# Fitting a minibinder to a MobA/MobL family protein

The surface that our binder covered lay mostly along one helix, near the N terminus of a MobA/MobL family protein from Stappiaceae. There, aliphatic and aromatic side chains sat among polar and charged ones, with a histidine from much later in the chain close by.

The target sequence: MSIQNDLRRAFELASLKREAKFILTPREWKTYQDIVKVHEARRVHEDKAYRNEFDTRVEMARRRIINEAGRKNKDLKPRFLGRDALNKDDINRQAVRDVQHAHHRRLAAIDKMQAREIKRLIDTCQHARAKSRQLHEDFSRAADRRSGIERRNKSEPQARQLHRSPSLKRSRQP

Our starting point, a minibinder of 77 residues: EEDIYELLDRISRLIDEIFEDVDDPATARRVDRIIAYIFDAFFEGSGGHGDGDPEIDPDTLRRLAEALREFLRRLRR

Predicted starting complex, target first:
């Protein structure tokens, strides 16, 4: 298991949730909340299943380990005194580790899907805003040509949070 | 002590808490860069790659958690 990848995924998900907080409208926020709720339910379900099915999962992992070892030994007679063979305790310990690892991979997969859905929502919403802004600008240009009125500034409909052309173009450099 | 999965969970919660306290986009971008820098500082020299059995030192994870906790404390000041 890659610890770095797990940490990067956690960072990415937190960053996406923060971005959603600043970008989404109240309507879009409802969709975000539904996404989060679905994936939280999936995590709770997997955690509950893991606890309830732990012994079964370990037994299935033991079978897999034993079958793999048997397949490797089929072509050769046992040439050891039993000390080289997988003993019962080693098999059980490996099976437990395998089950723990698989559980955490399932949780990581749920988190990865959540991040993908949140990013898709953010990208969709930002694209829709960009398109709406373009249509508004196109309509304003058509209105100006039709009326013959010289335009003094483009900041009018969005006045309050504007930061229209000058401040936007001068918006900061880090 | 804490096993690796508990440490990962604690680190994840710390990251969530750091972002919960951020209220504006400029600060959020600055925090984003700082956390990425902290991650890079802890993992660039780890050498957990390229040997057939990657190993993460639990002390490295503990120090990362402490660095994030200290950052959160300074952010809340």
């Amino acid at each position: 298991m890659s610890i770095q990848n797990d940490l990067r995924r956690a960072f990415e998900l937190a960053s996406l949730k923060r971005e959603a907080k600043f970008i989404l409208t109240p309507r879009e926020w409802k969709t975000y909340q539904d996404i989060v709720k679905v994936h939280e339910a999936r995590r709770v379900h997997e955690d509950k299943a893991y606890r309830n099915e732990f012994d079964t999962r370990v037994e299935m992992a033991r079978r897999r380990i034993i079958n793999e070892a048997g397949r490797k030994n089929k072509d050769l007679k046992p040439r050891f005194l039993g000390r080289d063979a997988l003993n019962k305790d080693d098999i059980n310990r490996q099976a437990v580790r395998d089950v723990q690892h698989a559980h955490h991979r399932r949780l990581a997969a749920i988190d990865k899907m959540q991040a993908r859905e949140i990013k898709r929502l953010i990208d969709t919403c930002q694209h829709a805003r960009a398109k709406s802004r373009q249509l508004h600008e196109d309509f304003s240009r058509a209105a100006d040509r039709r009326s013959g009125i010289e335009r003094r500034n483009k900041s009018e409909p969005q006045a309050r949070q504007l930061h229209r052309s000058p401040s936007l173009k001068r918006s900061r450099q880090p | 002590e804490e096993d690796i999965y508990e440490l990962l969970d604690r680190i994840s919660r710390l990251i969530d808490e750091i972002f919960e306290d951020v209220d504006d986009p400029a600060t959020a971008r600055r925090v984003d860069r700082i956390i990425a820098y902290i991650f890079d500082a802890f993992f660039e020299g780890s050498g957990g790659h390229g040997d057939g059995d990657p190993e993460i030192d639990p002390d490295t994870l503990r120090r990362l958690a402490e660095a994030l906790r200290e950052f959160l404390r300074r952010l809340r000041r």

The binder had three helices, and the first two made most of the contacts, along a stretch running from the target's M1 to its F22. Every structure here was predicted, and every effect came from comparing modelled interfaces, with nothing measured. Each step applied one or more mutations to the best sequence so far, which we will call the working design.

## 1. Y5V

We began with Y5V, and computed binding went down. In the binder's first helix, Y5 had rested against the target's M1 and H104. With valine, the binder could not be placed reliably, perhaps because a short, branched side chain could not cover the same surface as the ring. Tyrosine stayed.

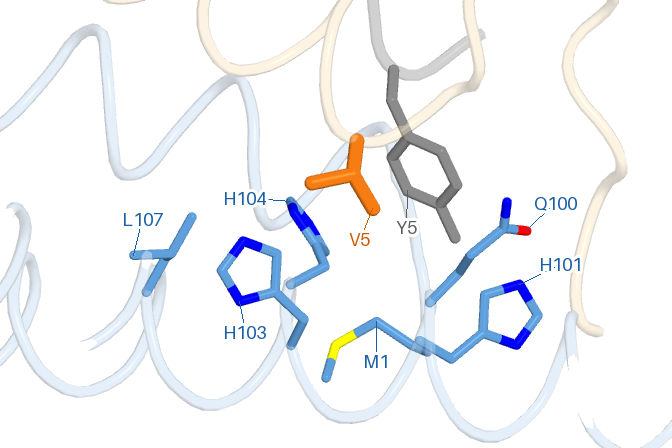
Y5V near target M1, H101 and H104, with the old side chain gray, the new one orange and target residues blue. In every panel, a dashed line is a polar contact in that particular model; some don't hold up in repeat predictions, and the text doesn't count them.

## 2. L64S

L64S brought a large predicted loss and was dropped. L64, in the binder's third helix, had only grazed target L7, yet the serine variant had no dependable placement. The leucine may have mattered mainly to the binder's own core, where a small polar residue would be a poor substitute.

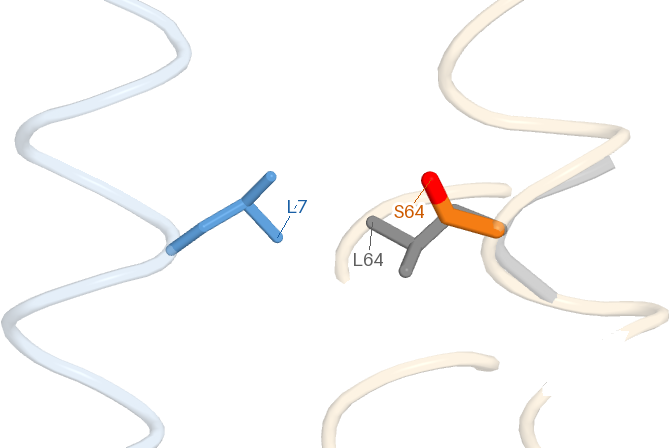
L64S beside target L7, with the variant laid onto the earlier design's pose.

## 3. Y5M+F19L+P25M

With Y5M+F19L+P25M, the binder was predicted to bind more weakly. Its Y5 had met target M1 and H104, its F19 had lain against F11, A14 and R18, and its P25 against F22. The new complex was too uncertain to read. Losing two aromatic rings was a plausible cause, but the mutations could not be judged separately, and none was kept.

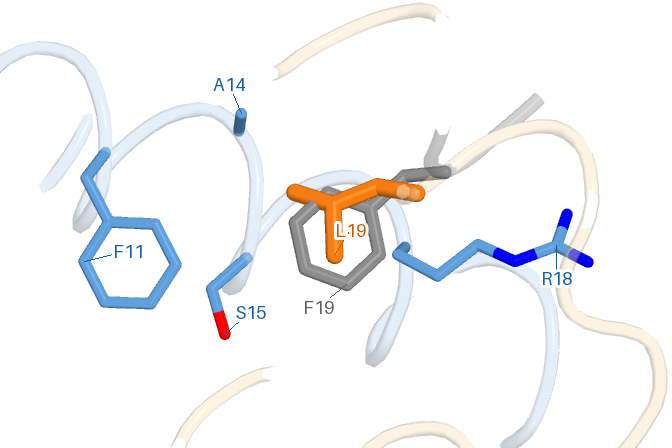
F19L among target F11, A14, S15 and R18.

## 4. S12Y+P25M+I56Y

S12Y+P25M+I56Y left computed binding about where it was. Binder S12 had just brushed target A10, whereas tyrosine reached L7, A10 and H104 and hydrogen-bonded to the histidine. The binder's M25 and Y56 retained the old partners, target F22 and I3, while its A36 lost F11. The added contacts brought no net benefit, so the working design stood.

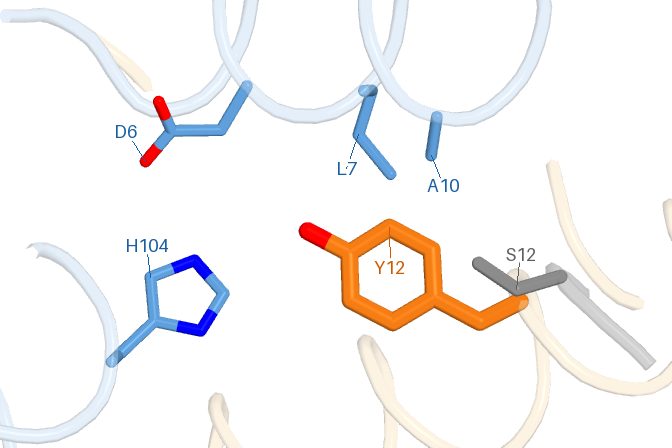
S12Y with target D6, L7, A10 and H104.

## 5. L61R

Computed binding fell steeply with L61R. This third-helix leucine had made only faint contact with the target's I3 and L7, and the arginine variant found no convincing position. A charge probably sat badly in the nonpolar space between binder core and interface. We kept the leucine.

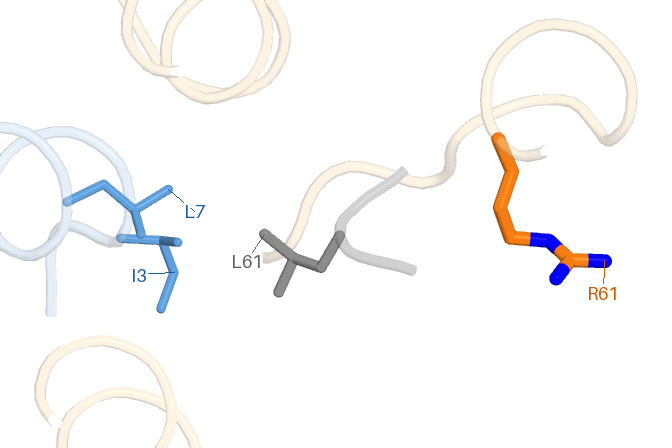
L61R near target I3 and L7, superimposed on the earlier design's pose.

## 6. D23M

D23M made no appreciable difference to predicted binding and was not adopted. In a binder loop, D23 had skimmed target K21 and F22, and methionine skimmed only F22. Elsewhere, binder I15 and A36 lost contact with target F11, and binder D32 lost its hydrogen bond to S15. Why those losses cost so little was unclear.

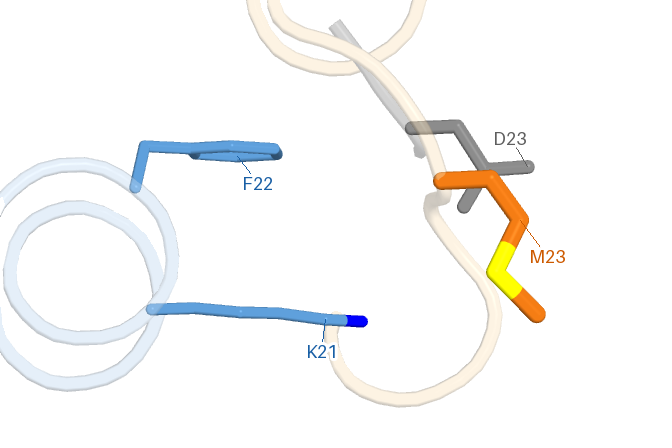
D23M beside target K21 and F22.

## 7. A28P

Next came A28P, a large predicted loss. A28 had leaned on target R18 from the binder's second helix, and with proline no trustworthy complex emerged. Proline lacks the amide hydrogen that helical bonding needs, so it may have distorted this helix. Alanine remained.

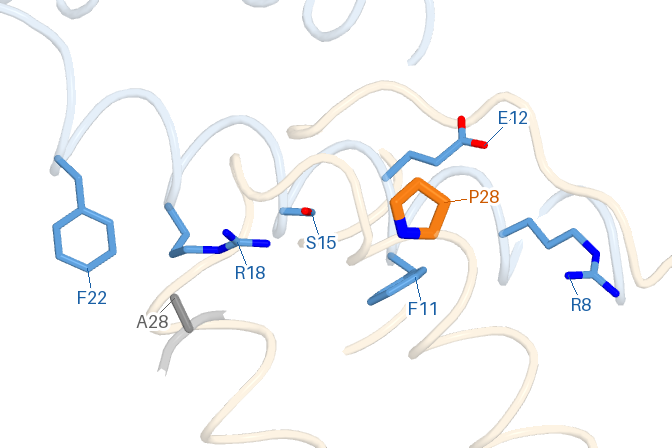
A28P overlaid on the earlier design's pose, near target F11, S15, R18 and F22.

## 8. Y5K

The Y5K variant was predicted to bind far more weakly and was set aside. The ring's contacts with target M1 and H104 gave way to an uncertain placement. Lysine had the length that valine lacked, which suggested that reach alone could not replace a flat, uncharged ring.

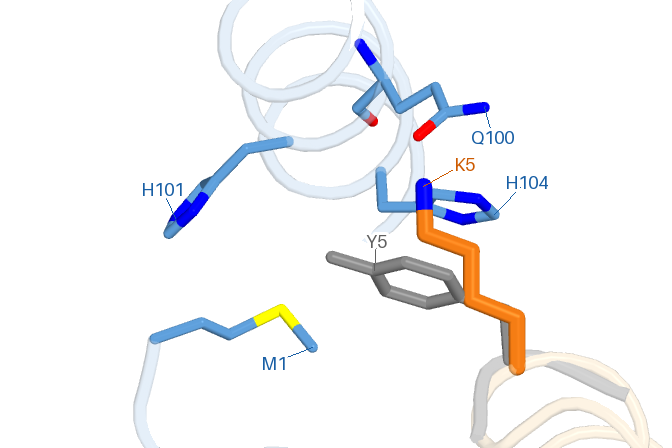
Y5K laid onto the earlier design's pose, with target M1, Q100, H101 and H104.

## 9. Y5T+R33L+I56F

Y5T+R33L+I56F sent computed binding sharply down. Binder Y5 had touched target M1 and H104, the loop residue I56 had touched target I3, and binder R33 had lacked a regular partner. The variant's contacts could not be assigned, and it was discarded. Blame could not be divided, although every variant lacking Y5 had fared worse.

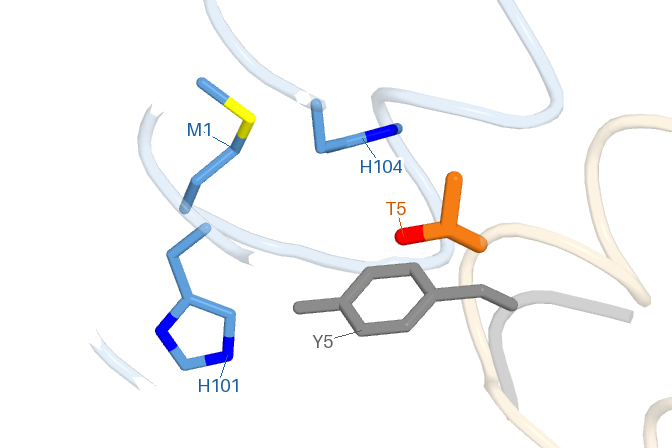
Y5T with target M1, H101 and H104.

## 10. L8A

L8A produced a large predicted gain and entered the working design. In the first helix, leucine had pressed against target I3 and L7, while alanine kept only L7. Binder Y5 picked up target I3, as binder F43 lost L7 and binder I56 lost I3. Leucine's particular branched shape may have hindered the helix from settling, though the contacts alone did not explain so large an effect.

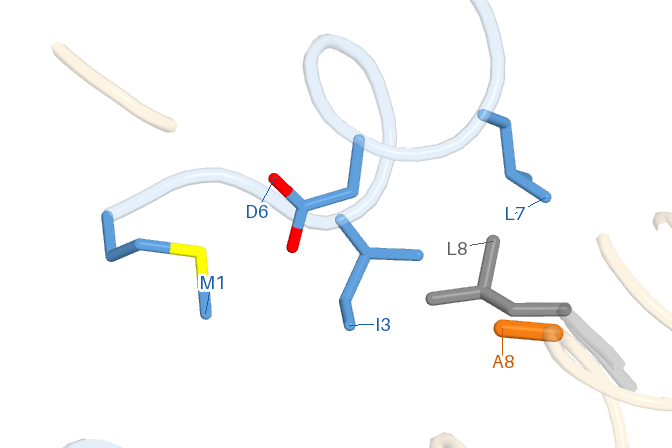
L8A near target M1, I3, D6 and L7.

## 11. A36L+D40I+D53E

A heavy predicted loss followed A36L+D40I+D53E, so we kept none of them. Binder A36 had fitted against target F11, which the larger leucine hardly met. Binder D40 had formed a salt bridge with target R8, whereas isoleucine had no lasting partner. D53E removed a glancing loop contact with target M1, and binder F43 regained L7. The missing charge pair and the poorer fit at F11 were both plausible causes.

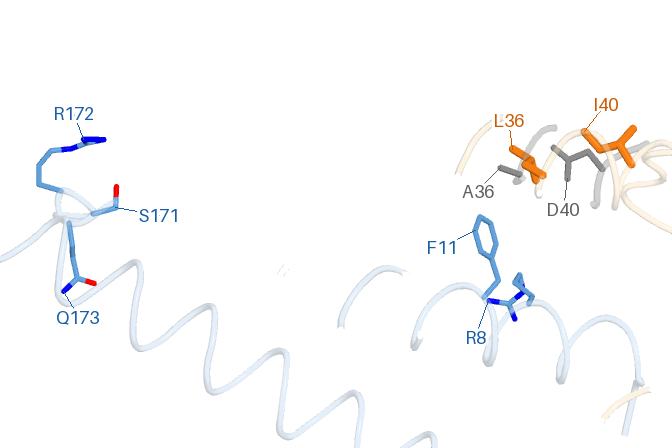
A36L and D40I with target residues including R8 and F11.

## 12. I15F+D23K+A28F

Computed binding went up with I15F+D23K+A28F. Binder A28 had by now only a light touch on target F22, but phenylalanine spread across S15, R18, E19 and F22. Binder F15 added target A10 to the existing F11 contact, and binder K23 merely skirted R18 and F22. Meanwhile, the binder's F39 exchanged target F11 for Q4. Broader aromatic coverage probably helped, although no mutation was isolated. All three were carried forward.

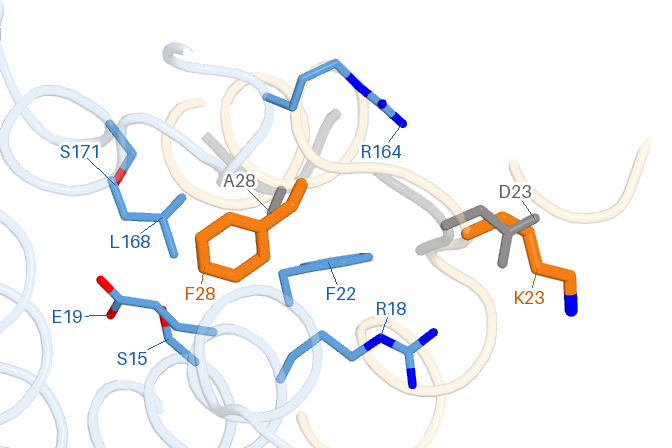
A28F and D23K near target S15, R18, E19 and F22.

## 13. F28M+R29E+L61F

For F28M+R29E+L61F, the prediction was much weaker binding. Binder M28 held target R18, E19 and F22 but lost S15, and position 29 stayed clear of the target. Binder F61 settled against target I3 and L7, which leucine had scarcely reached. The whole binder shifted, its I4 meeting target I3 and its I56 meeting Q4. Extra bulk near the core may have tilted it unfavorably. The working design was unchanged.

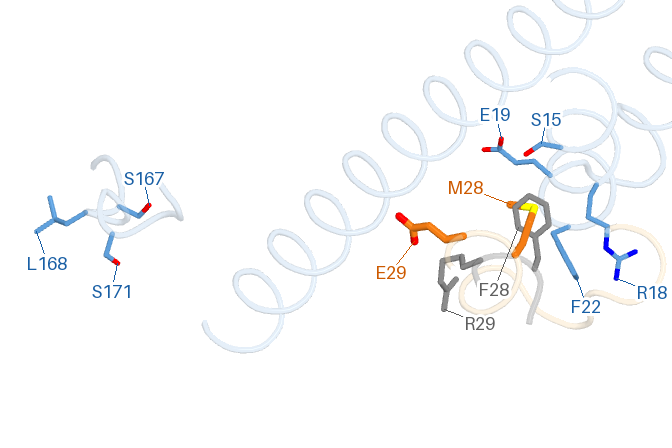
F28M and R29E near target S15, R18, E19 and F22.

## 14. K23W+P25L+I35F

K23W+P25L+I35F gave a large predicted loss and went no further. Tryptophan, like lysine, only brushed target R18 and F22, while leucine loosened the contact that proline had made with F22. Binder position 35 still met target F11, but its neighbor A36 no longer did, and binder I4 gained target I3. Larger side chains seemed to have disturbed the fit around both target rings.

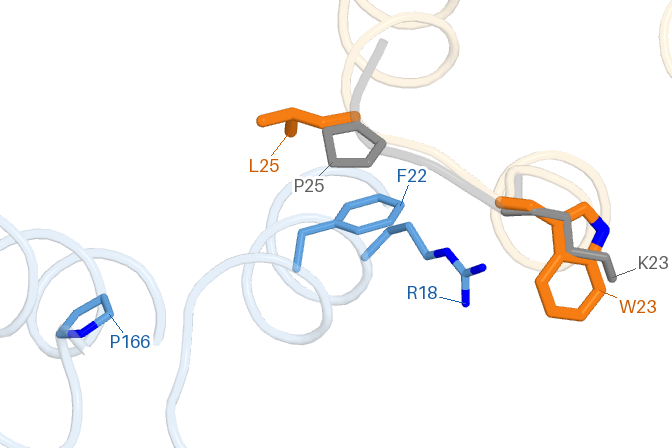
K23W and P25L with target R18, F22 and P166.

## 15. A8M+F39Y+F43L

Predicted binding held roughly level with A8M+F39Y+F43L. Methionine engaged target I3, D6 and L7, where alanine's contact had become marginal. Binder Y39 kept target L7 and R8, and hydrogen-bonded to the backbone of Q4, against which phenylalanine had rested. Position 43 moved from target Q4 to L7. Binder I4 took over target I3 from Y5, and binder I56 reached Q4. These exchanges may have cancelled out, and none was retained.

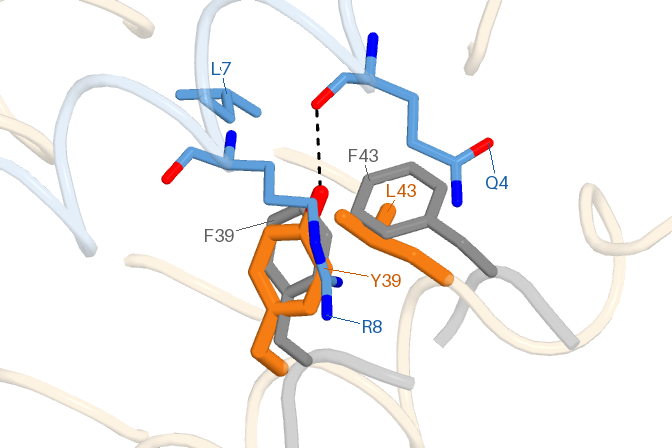
F39Y and F43L beside target Q4, L7 and R8.

## 16. A8F+D16L+G52T

With A8F+D16L+G52T, the binder was predicted to bind more tightly, and this became the working design. Where alanine had grazed target I3 and L7, phenylalanine lay against D6, L7 and H104. Binder L16 made a nonpolar contact with target A14, which aspartate had hardly reached, and the loop's T52 newly brushed target S2. Credit belonged to the set, but position 8 evidently had room for a flat ring, so size alone was unlikely to have been leucine's problem.

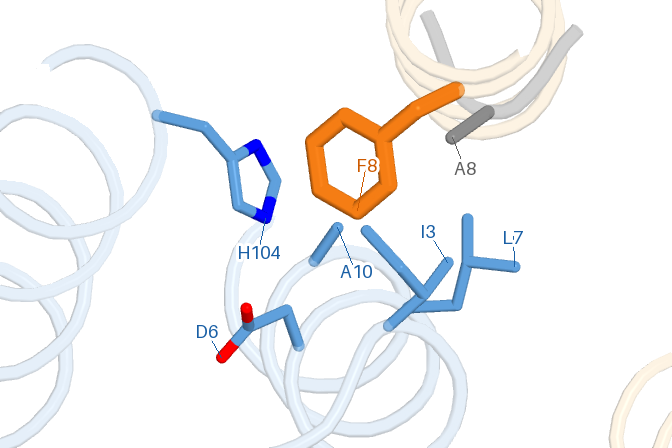
A8F among target I3, D6, L7, A10 and H104.

## 17. F19N+R29Q+S46T

F19N+R29Q+S46T drove computed binding far down and was rejected. Binder F19 had covered target F11, A14, S15 and R18, with a backbone hydrogen bond to R18. Asparagine kept only the packing against A14 and R18. Nearby, binder V22 lost target F22, and binder F28 lost S15 and E19. Position 29 remained out of contact. A new hydrogen bond from binder T46 to target Q4 and a salt bridge from binder D32 to R18 apparently could not make up for the lost packing.

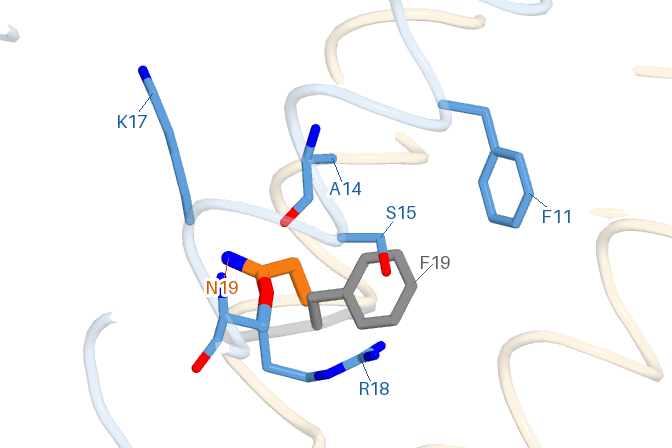
F19N with target F11, A14, S15, K17 and R18.

## What the predictions favored

The best design was that of step 16, carrying L8F+I15F+D16L+D23K+A28F+G52T relative to the start. It showed a large predicted gain overall, with a confidently modelled interface.

Its sequence: EEDIYELFDRISRLFLEIFEDVKDPATFRRVDRIIAYIFDAFFEGSGGHGDTDPEIDPDTLRRLAEALREFLRRLRR

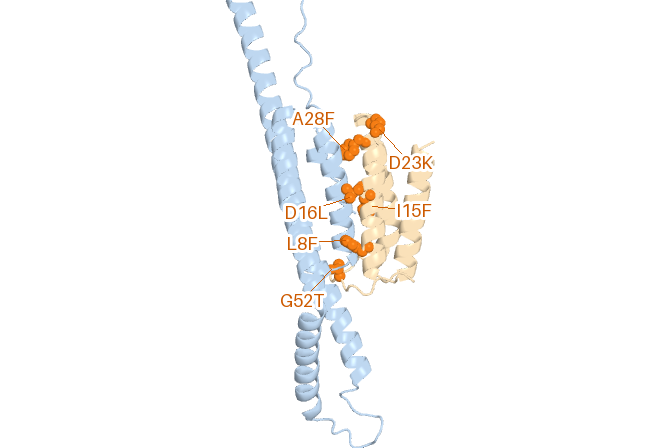
The final complex, with the target pale blue, the binder pale orange and side chains that differ from the start as orange spheres.

The predictions favored a binder with an aromatic, largely nonpolar face along the target's N-terminal helix. At one end, binder Y5 met target I3, Q100, H101 and H104 and hydrogen-bonded to H101, while binder F8, I11, F39 and F43 gathered around target L7. In the middle, binder F15, F19, I35 and the small A36 surrounded target F11, and binder L16 covered A14. At the far end, binder V22, P25 and F28 met target F22. Polar partners completed the face: binder D40 and E20 paired with target R8 and R18, and binder D32 hydrogen-bonded to S15.

The predictions argued against replacing the binder's Y5, against leucine at position 8 and proline at 28, and against a charge at 61 or a small polar residue at 64. Less directly, since these mutations came in groups, they favored keeping rings at 19 and 28, proline at 25, alanine at 36 and an acid at 40. Extra bulk or an extra hydrogen bond did not reliably raise computed binding, which seemed to depend on how well each side chain fitted without displacing its neighbors.